Target, an arthropod ketohexokinase: MGKKILCVGLCCLDLVMYCKSYPIEDSDQRSLSHSWQRGGNASNNCSVFAEFGIPVEILGTMSNDIGGQFMKEDFKKCGIFFENCHFYEEYESPVSSDWINVQNGSRTILFSNKNMPEVSFEDFKCLDLNNYSWIHFEEKCMWYQGRL

Starting binder, a 93-residue miniprotein: QRRLAPGATNNLYFELPPDAILEAALTLAEIFAEAIGADGMDLEVDDDSVDVTLSDKDGRRIDIFFRPDDDDDDDDDDDVAAFVASIRNSDRR

The starting binder covers a largely hydrophobic site on the target, including Val48, Phe49 and Phe52 on a helix, Ile54 on a loop, and Ile5, Trp134 and His136 on strands. All structures and binding outcomes here come from computation, with no laboratory measurement. Each variant is built on and compared with the template, the best design so far.

Q: In the binder's first helix, Ala24 grazes target Trp134 and Ala35 rests on target Ile54. Are A24M and A35R together predicted to loosen the binder's hold?

A: Yes, the predicted hold is reduced, and the template stays. The variant has no reliable pose. Either long side chain might crowd the interface, but their effects cannot be separated.

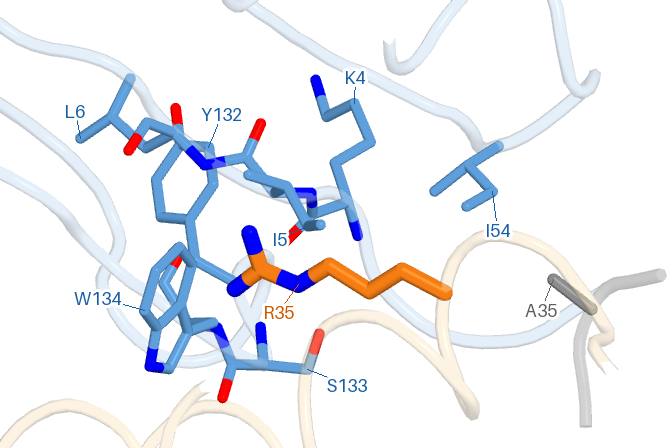
A35R overlaid on the earlier pose near target Ile5, Ile54 and Trp134, with the old side chain gray, the new one orange and target residues blue. These views use one predicted model apiece and draw its polar contacts as dashes; the text counts only contacts that most of the models share.

Q: Any predicted binding penalty from A35I alone, at the binder alanine that meets target Ile54?

A: Yes, a penalty, again without a dependable pose, so Ala35 stays. Isoleucine keeps the hydrophobic character but adds bulk, which suggests that space here is tight.

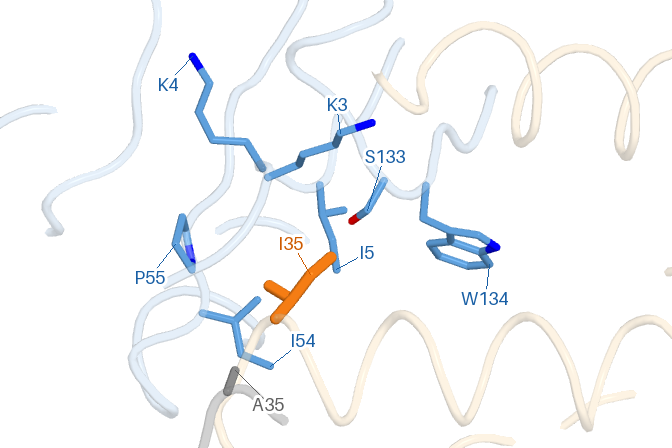
A35I overlaid on the earlier pose near target Ile5, Ile54 and Trp134.

Q: On the binder's first strand, Asn11 brushes target Val48, while Phe14 lies against target Trp134 and His136. What consequence do N11L and F14V together have?

A: Predicted binding becomes weaker, and neither change is kept. No convincing pose emerges. Valine may be too short to cover the target's rings, though N11L could also contribute.

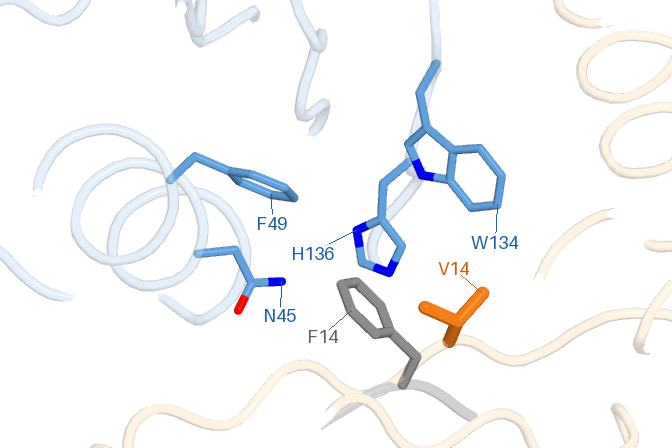
F14V with target Asn45, Phe49, Trp134 and His136.

Q: Next, F14V removes that same ring from target Trp134 and His136, alongside D19E at a binder helix position with no steady target contact. Is this a stronger binder than the template, or a weaker one?

A: A weaker one, by prediction, with no trustworthy pose, so the template stands. Valine is common to both pairs and is the likelier cause, although it has not been tested alone.

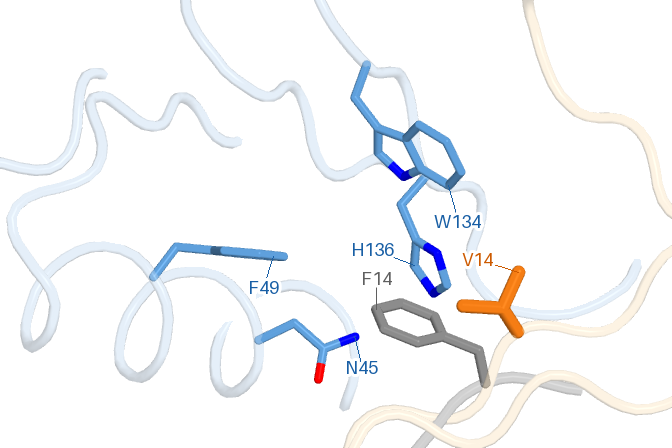
F14V, from the variant with D19E, beside target Phe49, Trp134 and His136.

Q: Binder Ala82, on the fifth strand, hydrogen-bonds through its backbone to target Tyr144. Is the A82R variant predicted to be the better binder?

A: Yes, predicted far better, and it becomes the template. Arg82 has no steady target contact, but the binder repositions. Its Tyr13 backbone now bonds to target Asn45, its Glu15 bonds to the backbone of target Glu139, and its Ile87 meets target Phe52. Binder Ile36 and Arg60 leave Phe52, and Arg60 loses its bond to target Glu51. The benefit seems to come indirectly, through this new pose.

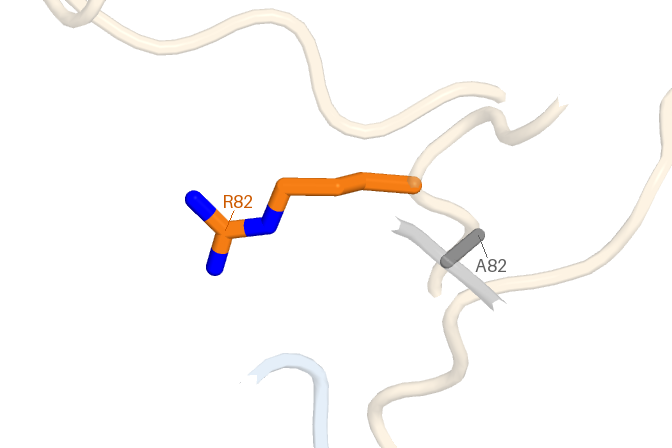
A82R with the old binder overlaid on the new pose and no target residue near enough to draw.

Q: Binder Val84, on the same strand, has no lasting contact with the target. With V84I, would the binder hold on more firmly?

A: No, much less firmly in the prediction, so Val84 stays. Ile84 makes no steady contact either, yet the pose shifts: binder Tyr13, Glu15 and Ile87 lose their recent gains, while Ile36 and Arg60 recover earlier contacts. The added bulk may disturb the binder's own packing.

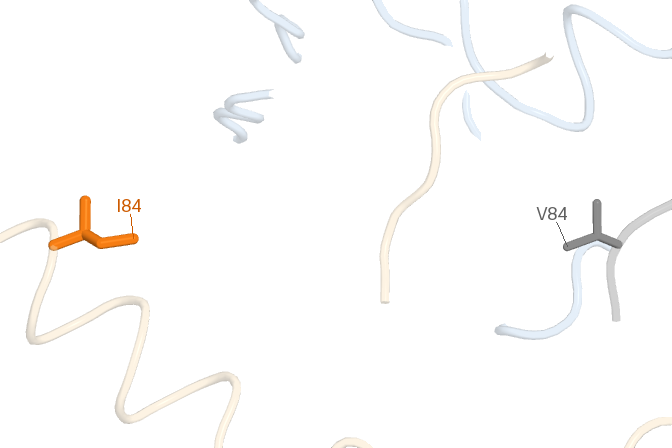
V84I with the old binder overlaid on the new pose and no target residue close enough to show.

Q: Binder Phe14 still lies against target Trp134 and His136. Does F14L reduce the hold?

A: No, the predicted hold becomes firmer, and F14L joins the template. Leu14 keeps only His136, but the pose adjusts so that binder Glu15 gains a backbone hydrogen bond to His136 and contact with target Glu138. Leucine may let the strand settle closer than phenylalanine does, while retaining reach that valine lacks.

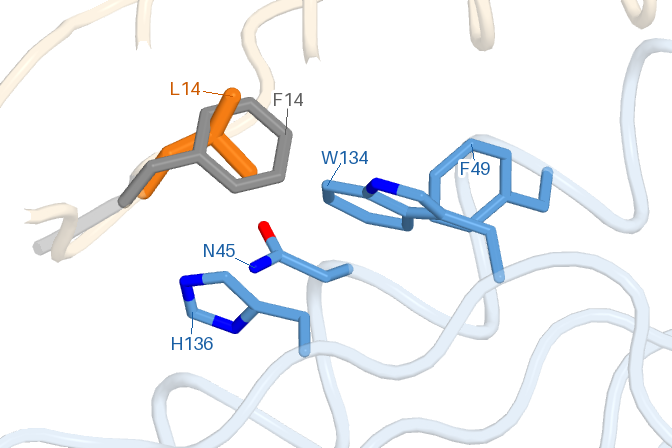
F14L with target Phe49, Trp134 and His136.

Q: Binder Ile87 sits against target Phe52. Any binding penalty from I87V?

A: Yes, a large predicted penalty, so Ile87 stays. Val87 still reaches Phe52, but the pose moves. Isoleucine's extra carbon may help seat the binder against the ring, though the contacts alone do not explain so large a loss.

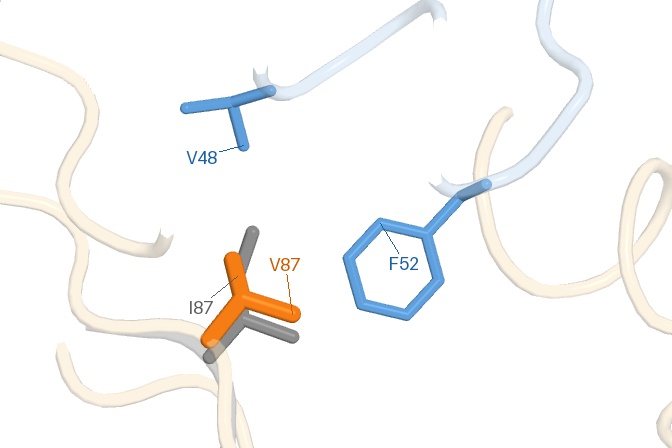
I87V with target Val48 and Phe52.

Q: Binder Glu15 bonds through its backbone to target His136, lies against target Glu138 and Glu139, and bonds to the Glu139 backbone despite their like charges. What consequence does E15N have?

A: Predicted binding becomes much weaker, and Glu15 stays. In a shifted pose, Asn15 keeps the His136 bond and binder Tyr13 adds one, but the contacts with both target glutamates vanish. Glutamate's reach and hydrogen bonding apparently outweigh its charge repulsion.

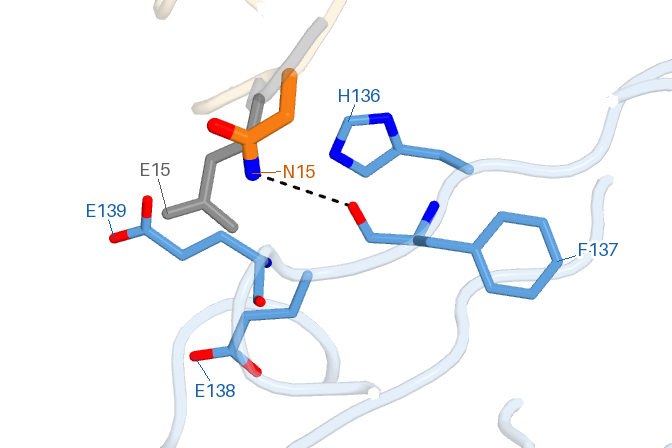
E15N with target His136, Glu138 and Glu139.

Q: Binder Leu12 nestles among target Asn45, Val48 and Phe49. Which better describes the L12F variant, stronger than the template or weaker?

A: Far weaker, as modelled, so Leu12 remains. The variant finds no credible pose. A rigid aromatic ring is probably too bulky for the space that leucine fills against this helix.

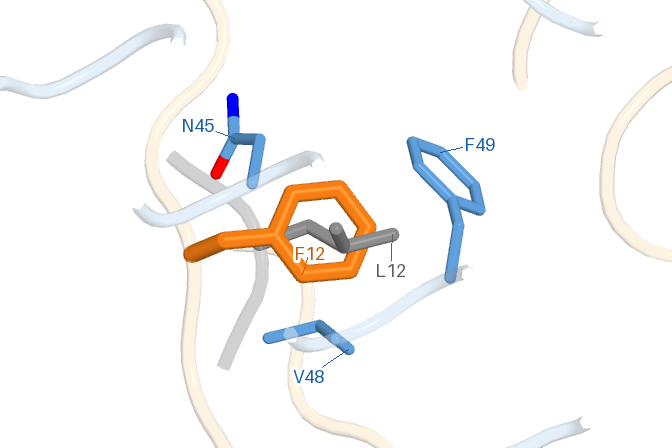
L12F overlaid on the earlier pose with target Asn45, Val48 and Phe49.

Q: Binder Arg2, in a loop, grazes target Cys78, and the helix residue Phe32 presses on target Phe49, Phe52 and Ile54. Is a variant with R2Y and F32S predicted to bind better?

A: No, predicted far worse, and both are discarded. The pose shifts, with binder Asn10 meeting target Val48 and Tyr2 skimming target Glu51 and Phe52. Ser32 only brushes Phe52 and Ile54. Replacing a large hydrophobic ring with a small polar group is the likely cost, though the pairing leaves that unproven.

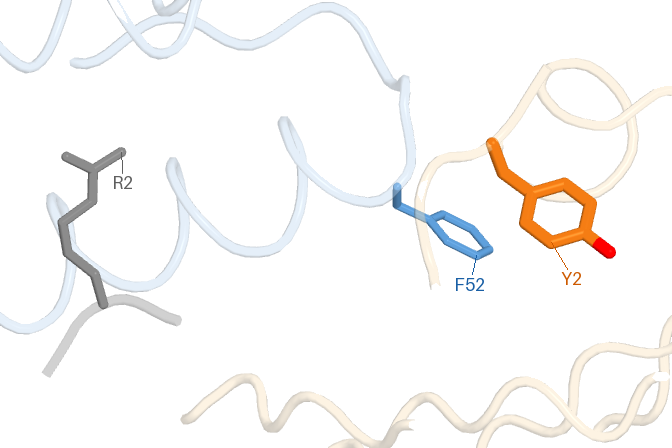
R2Y with the old binder overlaid on the new pose, beside target Phe52.

Q: Binder Asn10, on the first strand, lightly touches target Val48 and Phe52, while the loop residue Asp78 has no steady target contact. Would N10R with D78A give a firmer hold?

A: Yes, firmer by prediction, and both enter the template. Arg10 lies along Val48 and forms a salt bridge with target Glu51, and binder Leu4 gains contact with Phe52. Ala78 makes no steady contact. Arginine's long stem and positive tip plausibly suit this mixed hydrophobic and acidic patch, but D78A may share the credit.

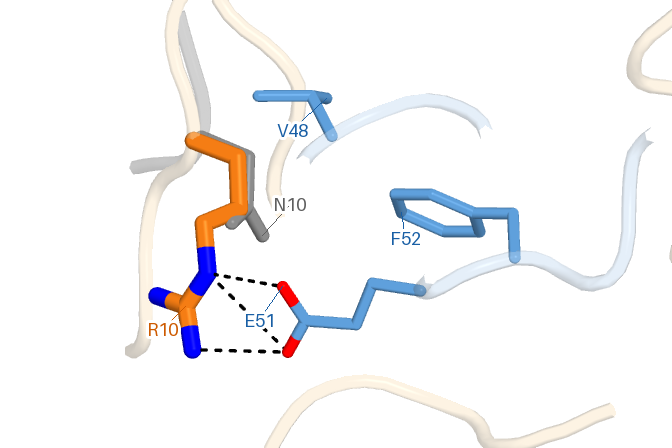
N10R with target Val48, Glu51 and Phe52.

Q: Binder Gln1 just grazes target Glu51. Does Q1N reduce the hold?

A: No, the predicted hold is about the same, and the template is retained. The shorter Asn1 loses that faint contact, which probably contributed little.

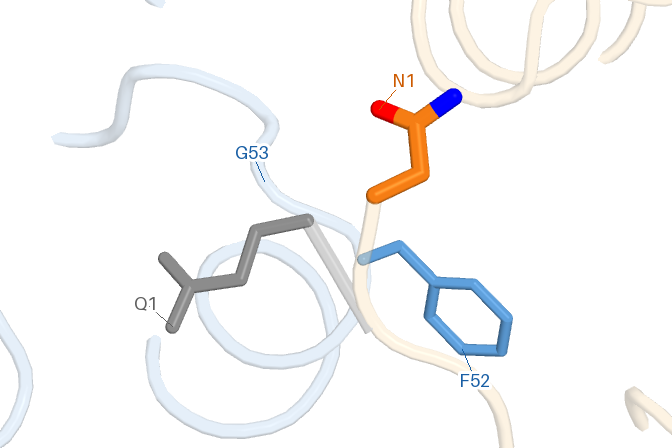
Q1N with target Phe52 and Gly53.

Q: In the present template, binder Glu15 still engages target His136, Glu138 and Glu139. Any binding penalty from E15N in this setting?

A: Yes, again a large predicted penalty, so Glu15 is kept. Asn15 only skims His136. As the pose moves, binder Tyr13 loses its backbone bonds to target Asn41 and Asn45, and Arg10 leaves target Val48. New contacts from binder Leu4, Arg10 and Ile36 around target Glu51 and Phe52 do not compensate. Glu15 appears to help hold the whole strand in place.

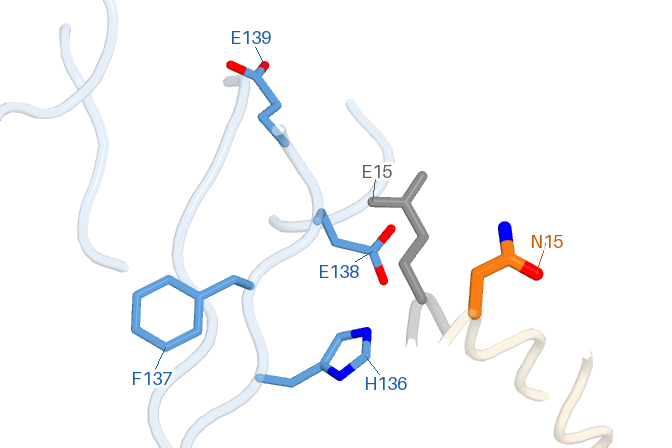
E15N in the later template, with target His136, Glu138 and Glu139.

Q: Binder Thr27, in the first helix, rests on target Trp134. What consequence does T27D have?

A: Essentially none; predicted binding is comparable, and Thr27 stays. Asp27 also rests on Trp134, and binder Ile31 gains contact with that ring. The position may be exposed enough to tolerate a charge.

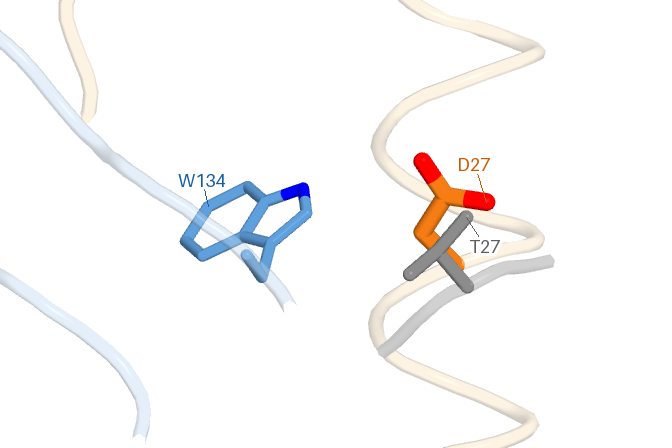
T27D with target Trp134.

Q: Binder Arg2 now brushes target Glu51 and Phe52. Is the R2K variant stronger than the template, or weaker?

A: Neither; it is predicted to bind about equally, so Arg2 remains. Lys2 lies against Glu51 without forming a salt bridge. Exchanging long, positive side chains at this flexible end seems to matter little.

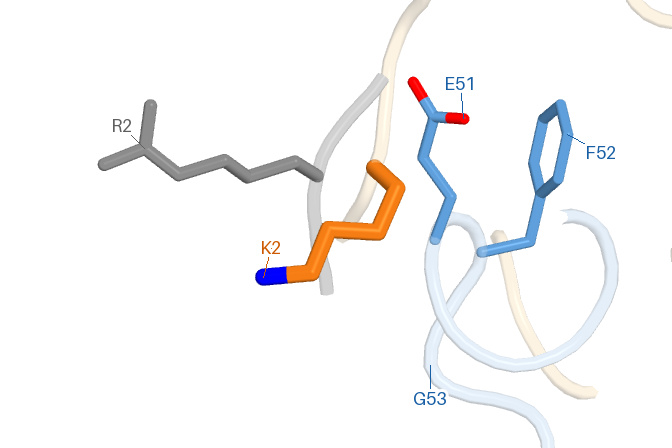
R2K with target Glu51, Phe52 and Gly53.

Q: Binder Arg2 brushes target Glu51 and Phe52, and the helix residue Leu28 fits against target Phe49 and Trp134. Is a variant with R2T and L28F predicted to be the better binder?

A: No, predicted far worse, and neither change is adopted. Thr2 grazes Glu51, Phe28 keeps both aromatic partners, and binder Leu16 and Ala24 gain contact with Trp134. However, binder Tyr13 loses its bond to target Asn41, Leu14 leaves target His136, and Glu15 loses its bond to His136. The larger ring may pry the strand away, though R2T cannot be excluded.

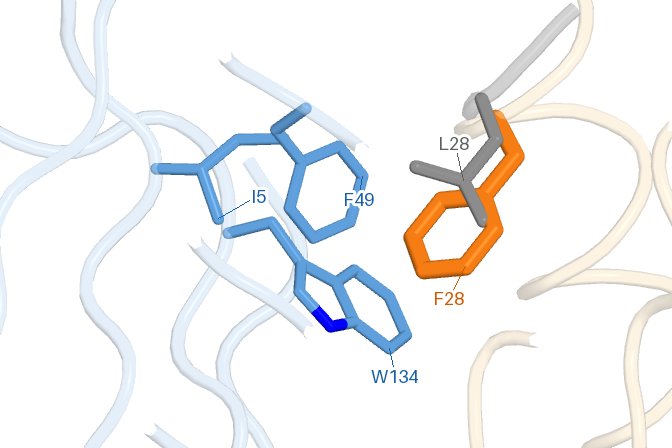
L28F with target Ile5, Phe49 and Trp134.

The best design carries N10R, F14L, D78A and A82R. It is predicted to bind far better than the start, with a confidently modelled interface in which binder Arg82 now forms a salt bridge with target Glu139.

Final binder: QRRLAPGATRNLYLELPPDAILEAALTLAEIFAEAIGADGMDLEVDDDSVDVTLSDKDGRRIDIFFRPDDDDDDDDDADVARFVASIRNSDRR

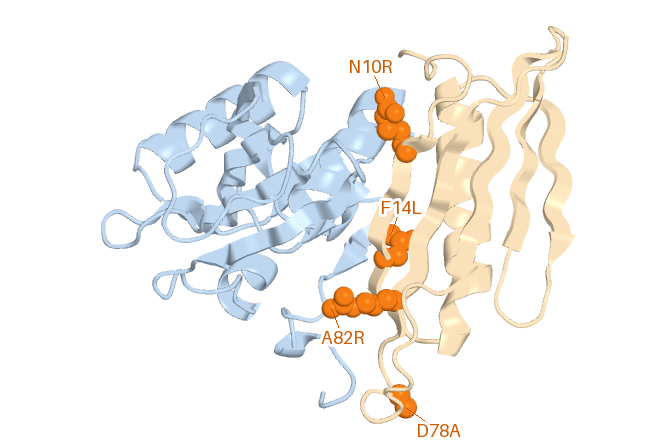
The final complex, with the target pale blue, the binder pale orange and side chains that differ from the start as orange spheres.

For this target, the predictions favor close-fitting hydrophobic side chains. These include binder Leu12 against target Val48 and Phe49, Leu14 against target His136, and Ile87 against target Phe52. From the binder's helix, Leu28, Phe32 and a small Ala35 cover target Trp134, Phe49, Phe52 and Ile54.

Around that core, they favor backbone hydrogen bonds from binder Tyr13 to target Asn41 and Asn45, a glutamate at binder position 15 reaching the backbone of target Glu139, and arginines at binder positions 10 and 82 facing target Glu51 and Glu139. Binder positions 1, 2 and 27 tolerate Asn, Lys and Asp respectively.

They disfavor added bulk at binder positions 12, 35 and 84, and shorter side chains at 15 and 87. Val14, Phe28 and Ser32 also look unfavorable, though each appears only alongside another change.